A phenylalanine lies on a helix of the target, an HPt domain-containing protein from Clonostachys, with nonpolar side chains beside it and several glutamates nearby. A minibinder of 71 residues sets two of its helices against this site. All structures here are computed, and so is every shift in binding: none comes from an experiment.

The target: MATKASEKCAKQVLNIQVFDQILEMDEDPVQREFSSEIVLSFFEETQKVLASMEEEVEQANFPTLACLGERVRGSAATLGLEKVSESGRKIHCFGFRRTEDGSSHEGDDRLSLGRIRSEIAVMRHELVQARKTLNDVYELKGNGKEDESKD

The starting binder: QSAFLFFAEQLIEILHKHGMKSSPERAERYAKRFRRFFLRLIDFDDDDDGEEIEEEIEEMMDEIMEEVEEQ

Here is the predicted structure of the unmutated complex.
Amino acid sequence: MATKASEKCAKQVLNIQVFDQILEMDEDPVQREFSSEIVLSFFEETQKVLASMEEEVEQANFPTLACLGERVRGSAATLGLEKVSESGRKIHCFGFRRTEDGSSHEGDDRLSLGRIRSEIAVMRHELVQARKTLNDVYELKGNGKEDESKD
Amino acid sequence: QSAFLFFAEQLIEILHKHGMKSSPERAERYAKRFRRFFLRLIDFDDDDDGEEIEEEIEEMMDEIMEEVEEQ
């Protein structure tokens, strides 16, 4: 029961079909030096972006916030981290002073900034979950030659 | 410029680190896997500028392979 629910949550955090393609780049599927460096680079850069967003939202710097959101959107999508990518998309949209679905302009800058602050907090949580999920993936894939029964 | 291109530059730097010290054959294998990865990701995302991104990635990969072959 608890294991089934945990697997369902992990699939929602990481699109494994996308991430497996990164794992396929590794020459050594036990050490996985290439893919692990990609993952490490993503988290290091995204933590810096998150810190920058926290500073820029308090200065109401919409162009920078939109740029930072777009950067996270792309890098997270590359790894299959769909929730982090969606948070980046929302920050990008709010940085252009648009509603969440992007369909109309938001005329109240304070509302846009409040939404950005809220989404930064969401993204921070999603990054914690993404790191845990990716750690689990590397533990499971470390036995990749032996078998699927130990997923 | 696309959000994917910014991260692609970071990945290319990592590819260069792992490929250039090894051998032309290893560098070629990394380049093929990297190209396959990005072409699939572009198709998956449904962005309108996917062809432009694909051309830029192909150019970067060609430049890396020329550097490796000249060593």

Each round mutates the working design, the best binder so far, and is judged against it. Both chains begin with a phenylalanine at position 34, so watch which is meant.

What does R26Q do to a helix 2 arginine that only grazes target E27? Predicted affinity holds about level. The glutamine is just as distant a partner for E27, suggesting that the charge contributes little here. Binder R40 picks up a hydrogen bond to target Q21, but the mutation is not kept.

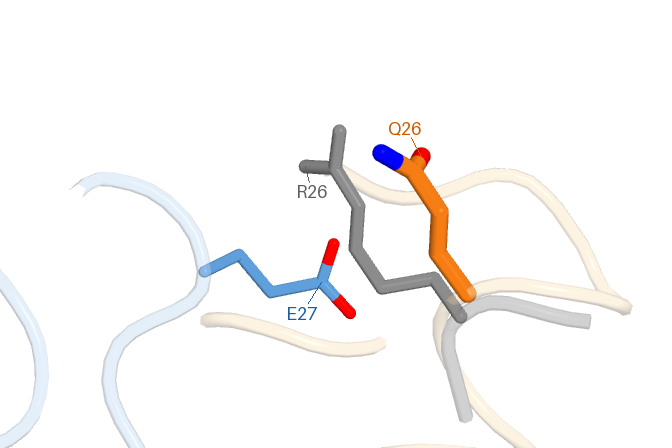
R26Q beside target E27, with the old side chain in gray, the new one in orange and target residues in blue. Each close-up shows one of several predicted models, with close polar atoms joined by dashes; the text counts only contacts that most of the models share.

How does F44T fare, further along helix 2, where the phenylalanine has no lasting hold on the target? The design ranks about the same and is set aside. Threonine makes no regular contact either, so the ring probably has no part in the interface.

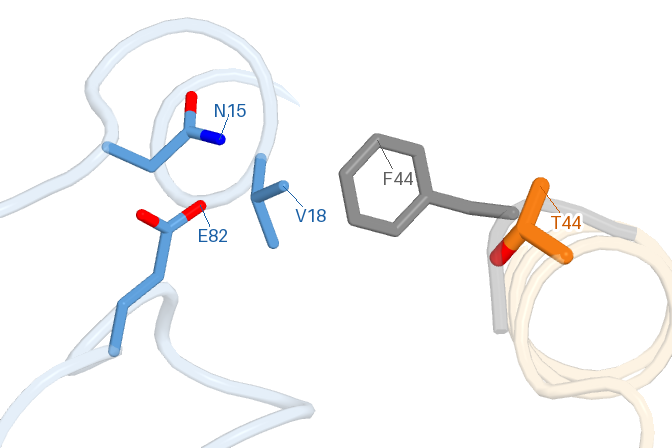
F44T with target N15, V18 and E82.

What follows from L15E, which replaces a helix 1 leucine resting against target F34? The variant ranks lower, and its placement on the target becomes uncertain. There are no new contacts to trust, but a carboxylate is a poor partner for an aromatic face, and the nearby target glutamates may repel it.

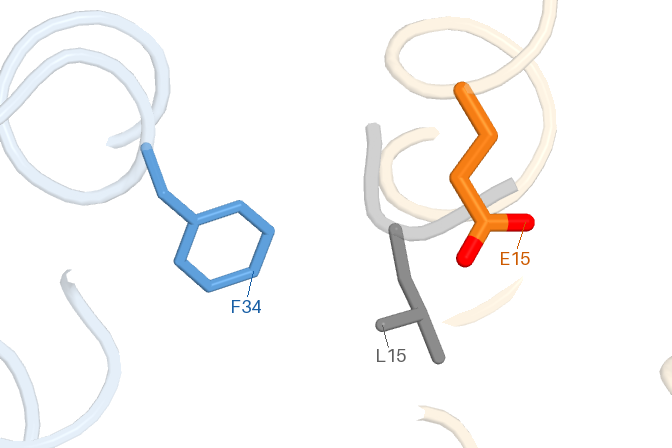
L15E near target F34, with the variant laid onto the earlier design's pose.

What about A3N+R33Y? Binder A3, in the opening loop, touches target E70, while R33 on helix 2 lies against target M25 and hydrogen-bonds to its backbone. The pair is predicted to impair binding, and no reliable arrangement of the complex emerges. Tyrosine may be unable to copy arginine's flexible reach, though the asparagine could also be responsible.

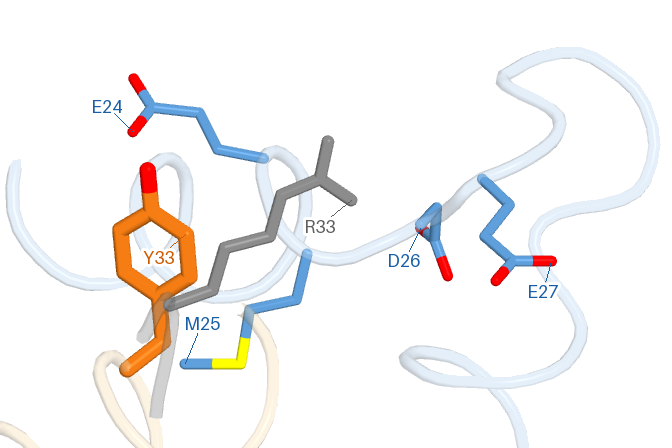
R33Y with target E24, M25, D26 and E27.

Where does Y30L lead, given that this helix 2 tyrosine leans on target E27 and F34? The modelled interface improves, and the variant becomes the working design. Leucine merely brushes target M25, so the contacts do not explain the gain. One possibility is that the rigid ring fits awkwardly here.

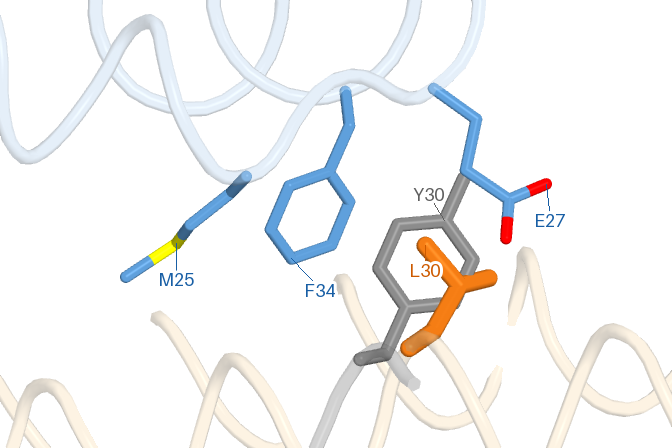
Y30L among target M25, E27 and F34.

What happens with L15V+F34D, when binder L15 meets target F34 and the binder's own F34, on helix 2, meets target M25? Predicted affinity falls steeply, and the binder can no longer be placed with confidence. Valine shortens one nonpolar contact while aspartate brings charge to another. Burying that charge would be costly, but this round cannot divide the blame.

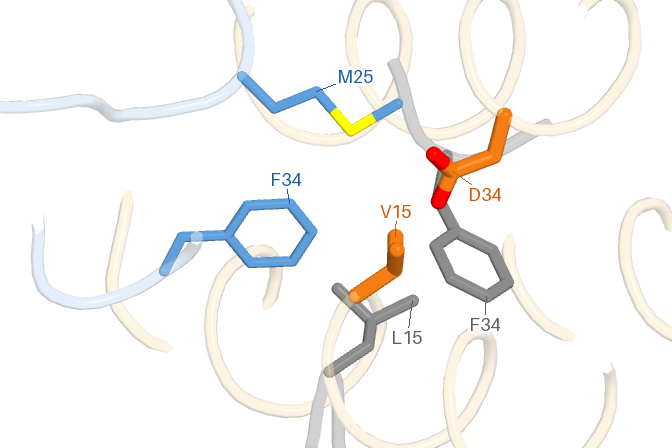
The binder mutations F34D and L15V with target M25 and F34.

How much does R29M matter, as it removes a salt bridge from helix 2 to target E27? The ranking hardly moves, and R29 stays. Methionine does not engage the target, but binder R26 and R33 hydrogen-bond to the backbone of target M25 and E24, respectively, and binder L30 settles against M25. These adjustments may make up for the bridge.

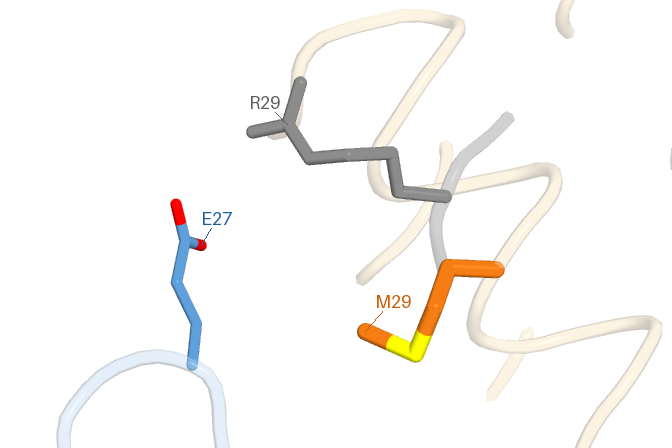
R29M near target E27.

And R40E, which reverses the charge of a helix 2 residue paired with target E24 in the working design? Predicted affinity is again about unchanged. The glutamate just reaches target Q21, and binder F34 loses target M25. Meanwhile binder L30 gains M25 and R33 bonds to the backbone of target E24. This salt bridge also looks dispensable, though R40 is retained.

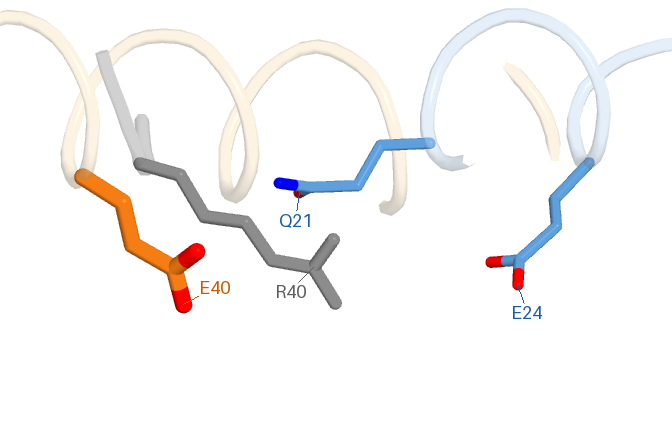
R40E with target Q21 and E24.

What comes of F37L, at a helix 2 ring that spans target Q21, I22, M25 and T78? The variant ranks level with the working design and is not adopted. Leucine keeps I22 and M25, binder R40 moves against Q21, and binder L15 loses target F34. Covering the two most hydrophobic partners may be enough at position 37.

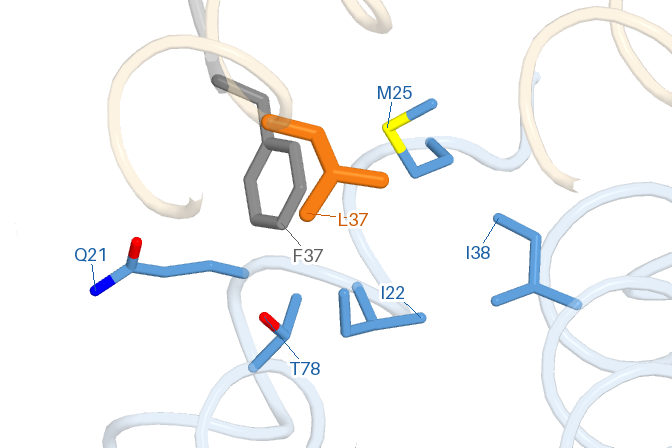
F37L with target Q21, I22, M25, I38 and T78.

What is the effect of I14P+F37M, which changes that same ring along with a helix 1 isoleucine touching target F34, E37 and I38? The modelled interface deteriorates. Methionine still covers target I22, M25 and T78, but proline misses I38, and binder K17 no longer lies against target E37. Proline disturbs helices and leucine was tolerated at 37, so I14P is the likelier cause, although neither mutation is tested alone.

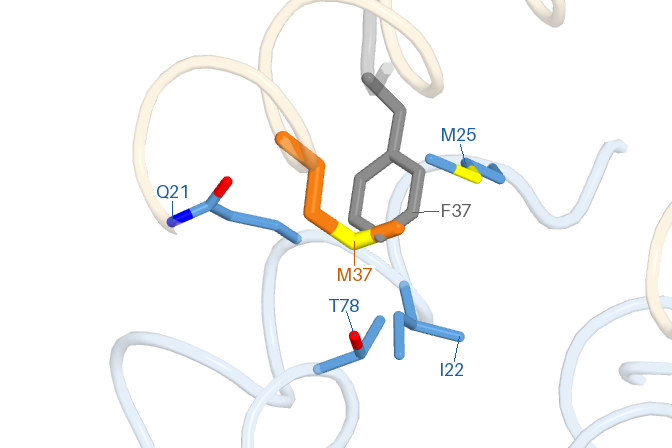
F37M with target Q21, I22, M25 and T78.

How does L30K compare with the leucine, which only skims target M25? It ranks about the same, so leucine remains. Lysine lies along target E27 and F34 and forms a salt bridge with E27, while binder S22 and R33 add polar links to target E27 and E24. Extra contacts need not raise predicted affinity, perhaps because exposed polar groups are already well served by water.

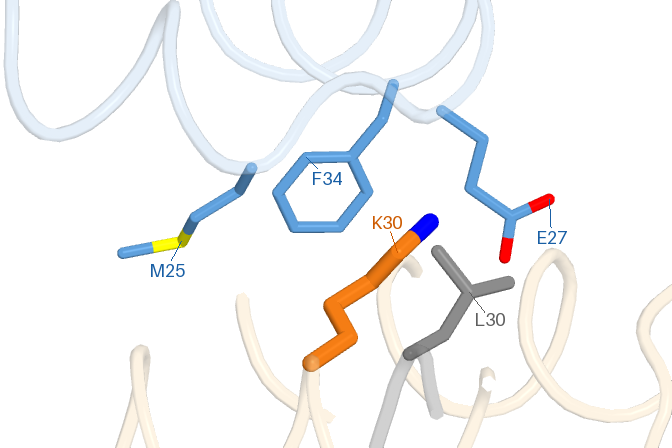
L30K among target M25, E27 and F34.

What does L11P do in helix 1, where the leucine sits against target I38? Predicted affinity shows little change, and the proline is not carried forward. It preserves the I38 contact; binder F7 gains target G74, while binder K17 stops lying against target E37. The ring may supply enough nonpolar surface, but the contacts do not explain why a helix-breaking residue is tolerated.

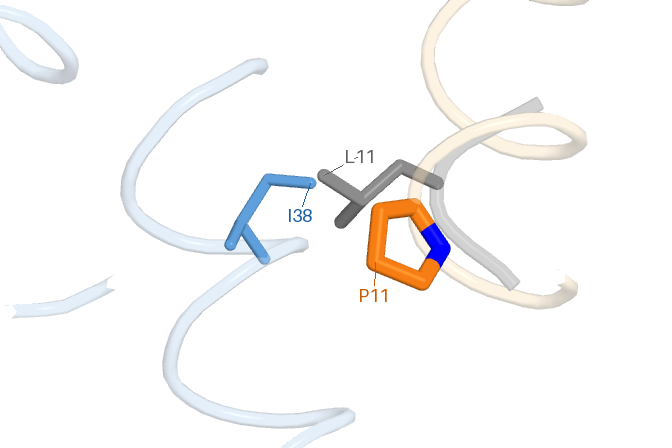
L11P beside target I38.

What results from F34V, which trims the binder ring that touches target M25? Predicted affinity rises sharply, and this becomes the working design. Valine reaches both target M25 and target F34. Binder F4 gains target T78, F7 gains target I38 and L11 gains target M25, although binder F37 gives up T78. A compact nonpolar side chain probably lets the helices seat better. Aspartate is compact too, but its charge may have counted against it in the earlier pair.

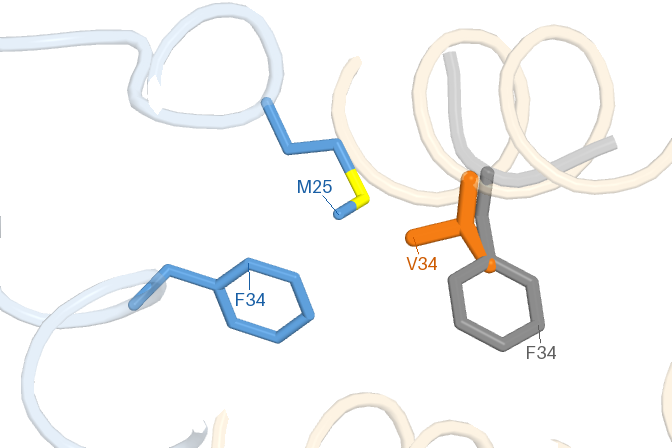
The binder mutation F34V with target M25 and F34.

What of F6M+L15P, both in helix 1, where F6 rests on target R71 and L15 on target F34? The variant ranks far lower, with no dependable position on the target. Proline may distort the helix, and methionine lacks a flat face to set against arginine. Every variant that replaces L15 has ranked lower, though only L15E isolates that position.

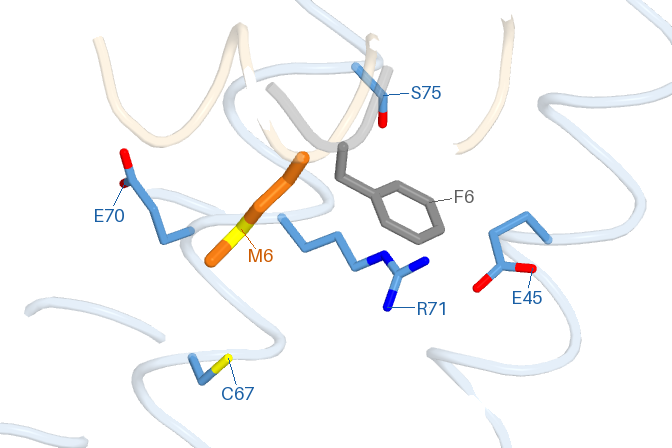
F6M with target E45, C67, E70, R71 and S75.

What can K21R+I53L change, when neither K21 on helix 1 nor I53 on helix 3 is in regular touch with the target? Together they are predicted to improve binding, and both enter the working design. R21 forms a salt bridge with target E33, while L53 remains away from the interface. Binder Q10 gains a hydrogen bond to target S41, and binder L41 loosens from target T78. Arginine's longer reach is a plausible explanation, but an effect of L53 on the fold cannot be excluded.

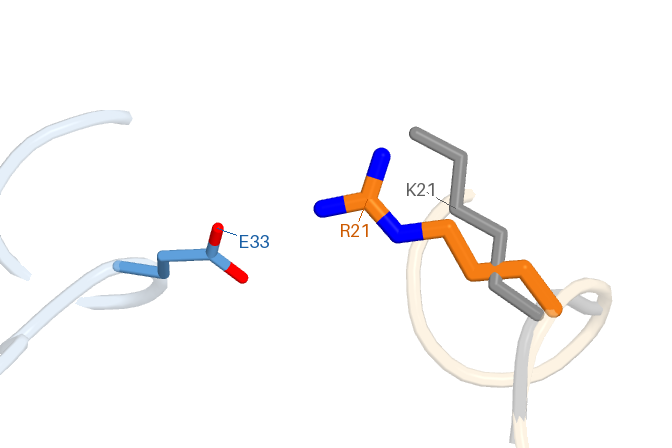
K21R with target E33.

What happens when F37G removes the side chain now covering target Q21, I22 and M25? Predicted affinity falls. Glycine has only faint contact with Q21 and M25, and binder F7 loses target L79. Binder L41 takes up target Q21, I22 and T78, apparently without making good the loss. Since leucine sufficed earlier, position 37 seems to need nonpolar bulk more than aromaticity, and glycine may also loosen the helix.

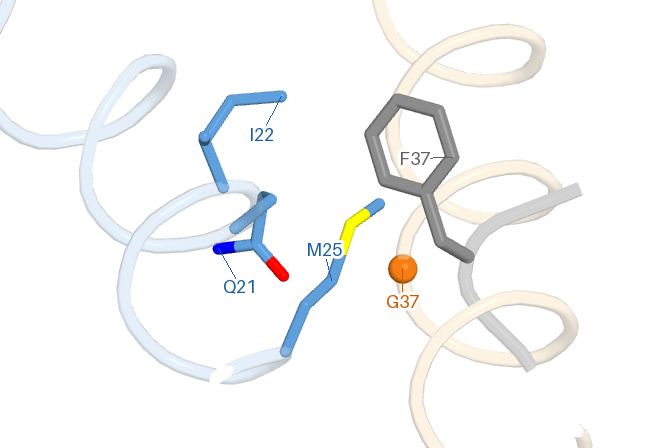
F37G with target Q21, I22 and M25.

How does E56M play out on helix 3, at a glutamate with no consistent target partner? The modelled interface is essentially unaffected, and the mutation is dropped. Methionine finds no partner either, as expected so far from the site.

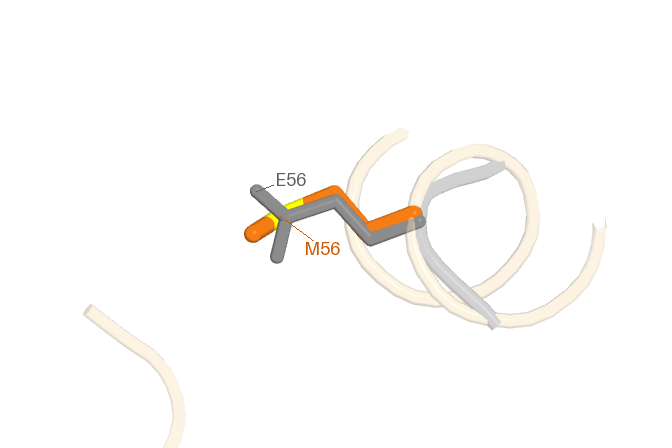
E56M, with no target residue close enough to be drawn.

What does F4V do at the start of helix 1, where the ring now lies over target G74 and T78? The design ranks lower. Valine falls short of the target, and the hydrogen bond from binder Q10 to target S41 disappears. Glycine leaves an open patch on a helix surface, which a large flat side chain is probably better able to cover.

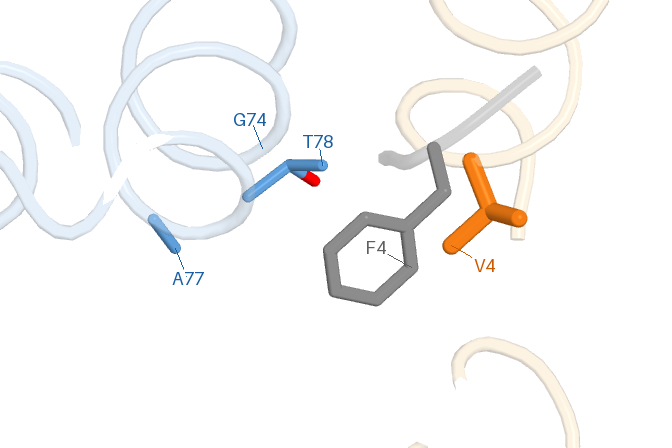
F4V with target G74, A77 and T78.

How does L11A+L41V fare, with binder L11 now among target M25, F34 and I38, and binder L41 on helix 2 just grazing target T78? The pair is predicted to impair binding. Alanine scarcely reaches target F34 and I38, valine has only a glancing contact with target Q21, and binder F4 loses target G74. A gap at position 11 is the likelier cause, but L11A is not isolated, and proline was tolerated there before F34V extended the leucine's contacts.

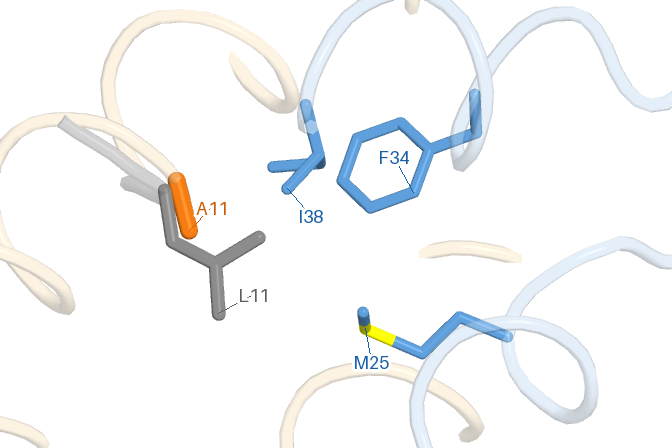
L11A with target M25, F34 and I38.

The best design overall carries K21R+Y30L+F34V+I53L. It ranks far higher than the starting binder, and its interface is modelled with confidence.

Its sequence: QSAFLFFAEQLIEILHKHGMRSSPERAERLAKRVRRFFLRLIDFDDDDDGEELEEEIEEMMDEIMEEVEEQ

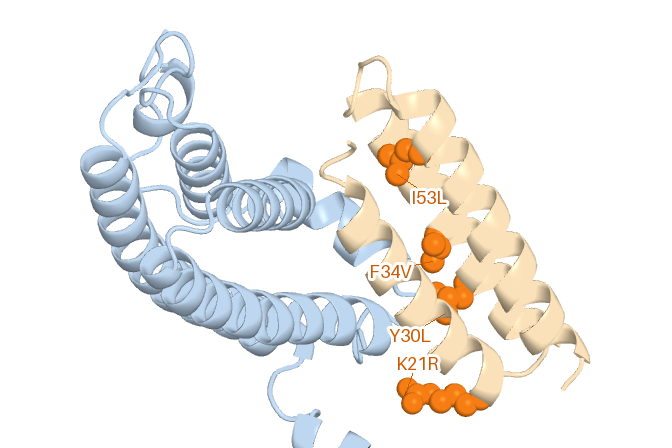
The final complex, with the target in pale blue, the binder in pale orange and the side chains that differ from the start as orange spheres.

The predictions favor a binder that covers target M25, F34 and I38 with well-fitted aliphatic side chains, here L11, I14, L15, L30 and V34. Size matters in both directions. Valine at binder position 34 and leucine at 30 are preferred to the original rings, although lysine serves about as well at 30. Position 37 needs bulk, either phenylalanine or leucine, over target I22 and M25. Position 4 favors a ring over target G74 and T78, next to binder F7, which spans target I38, S75, T78 and L79.

Around this core, binder R21 pairs with target E33, K17 and H18 with target E37, and R33 with the backbone of target E24. These polar links suit the acidic rim, but the salt bridges from binder R29 and R40 can each be lost at little predicted cost. The models argue against an acid at binder position 15 and against removing the side chain at 37. With less certainty, since these mutations came in pairs, they also discourage an acid at 34, proline at 14 or 15, and alanine at 11.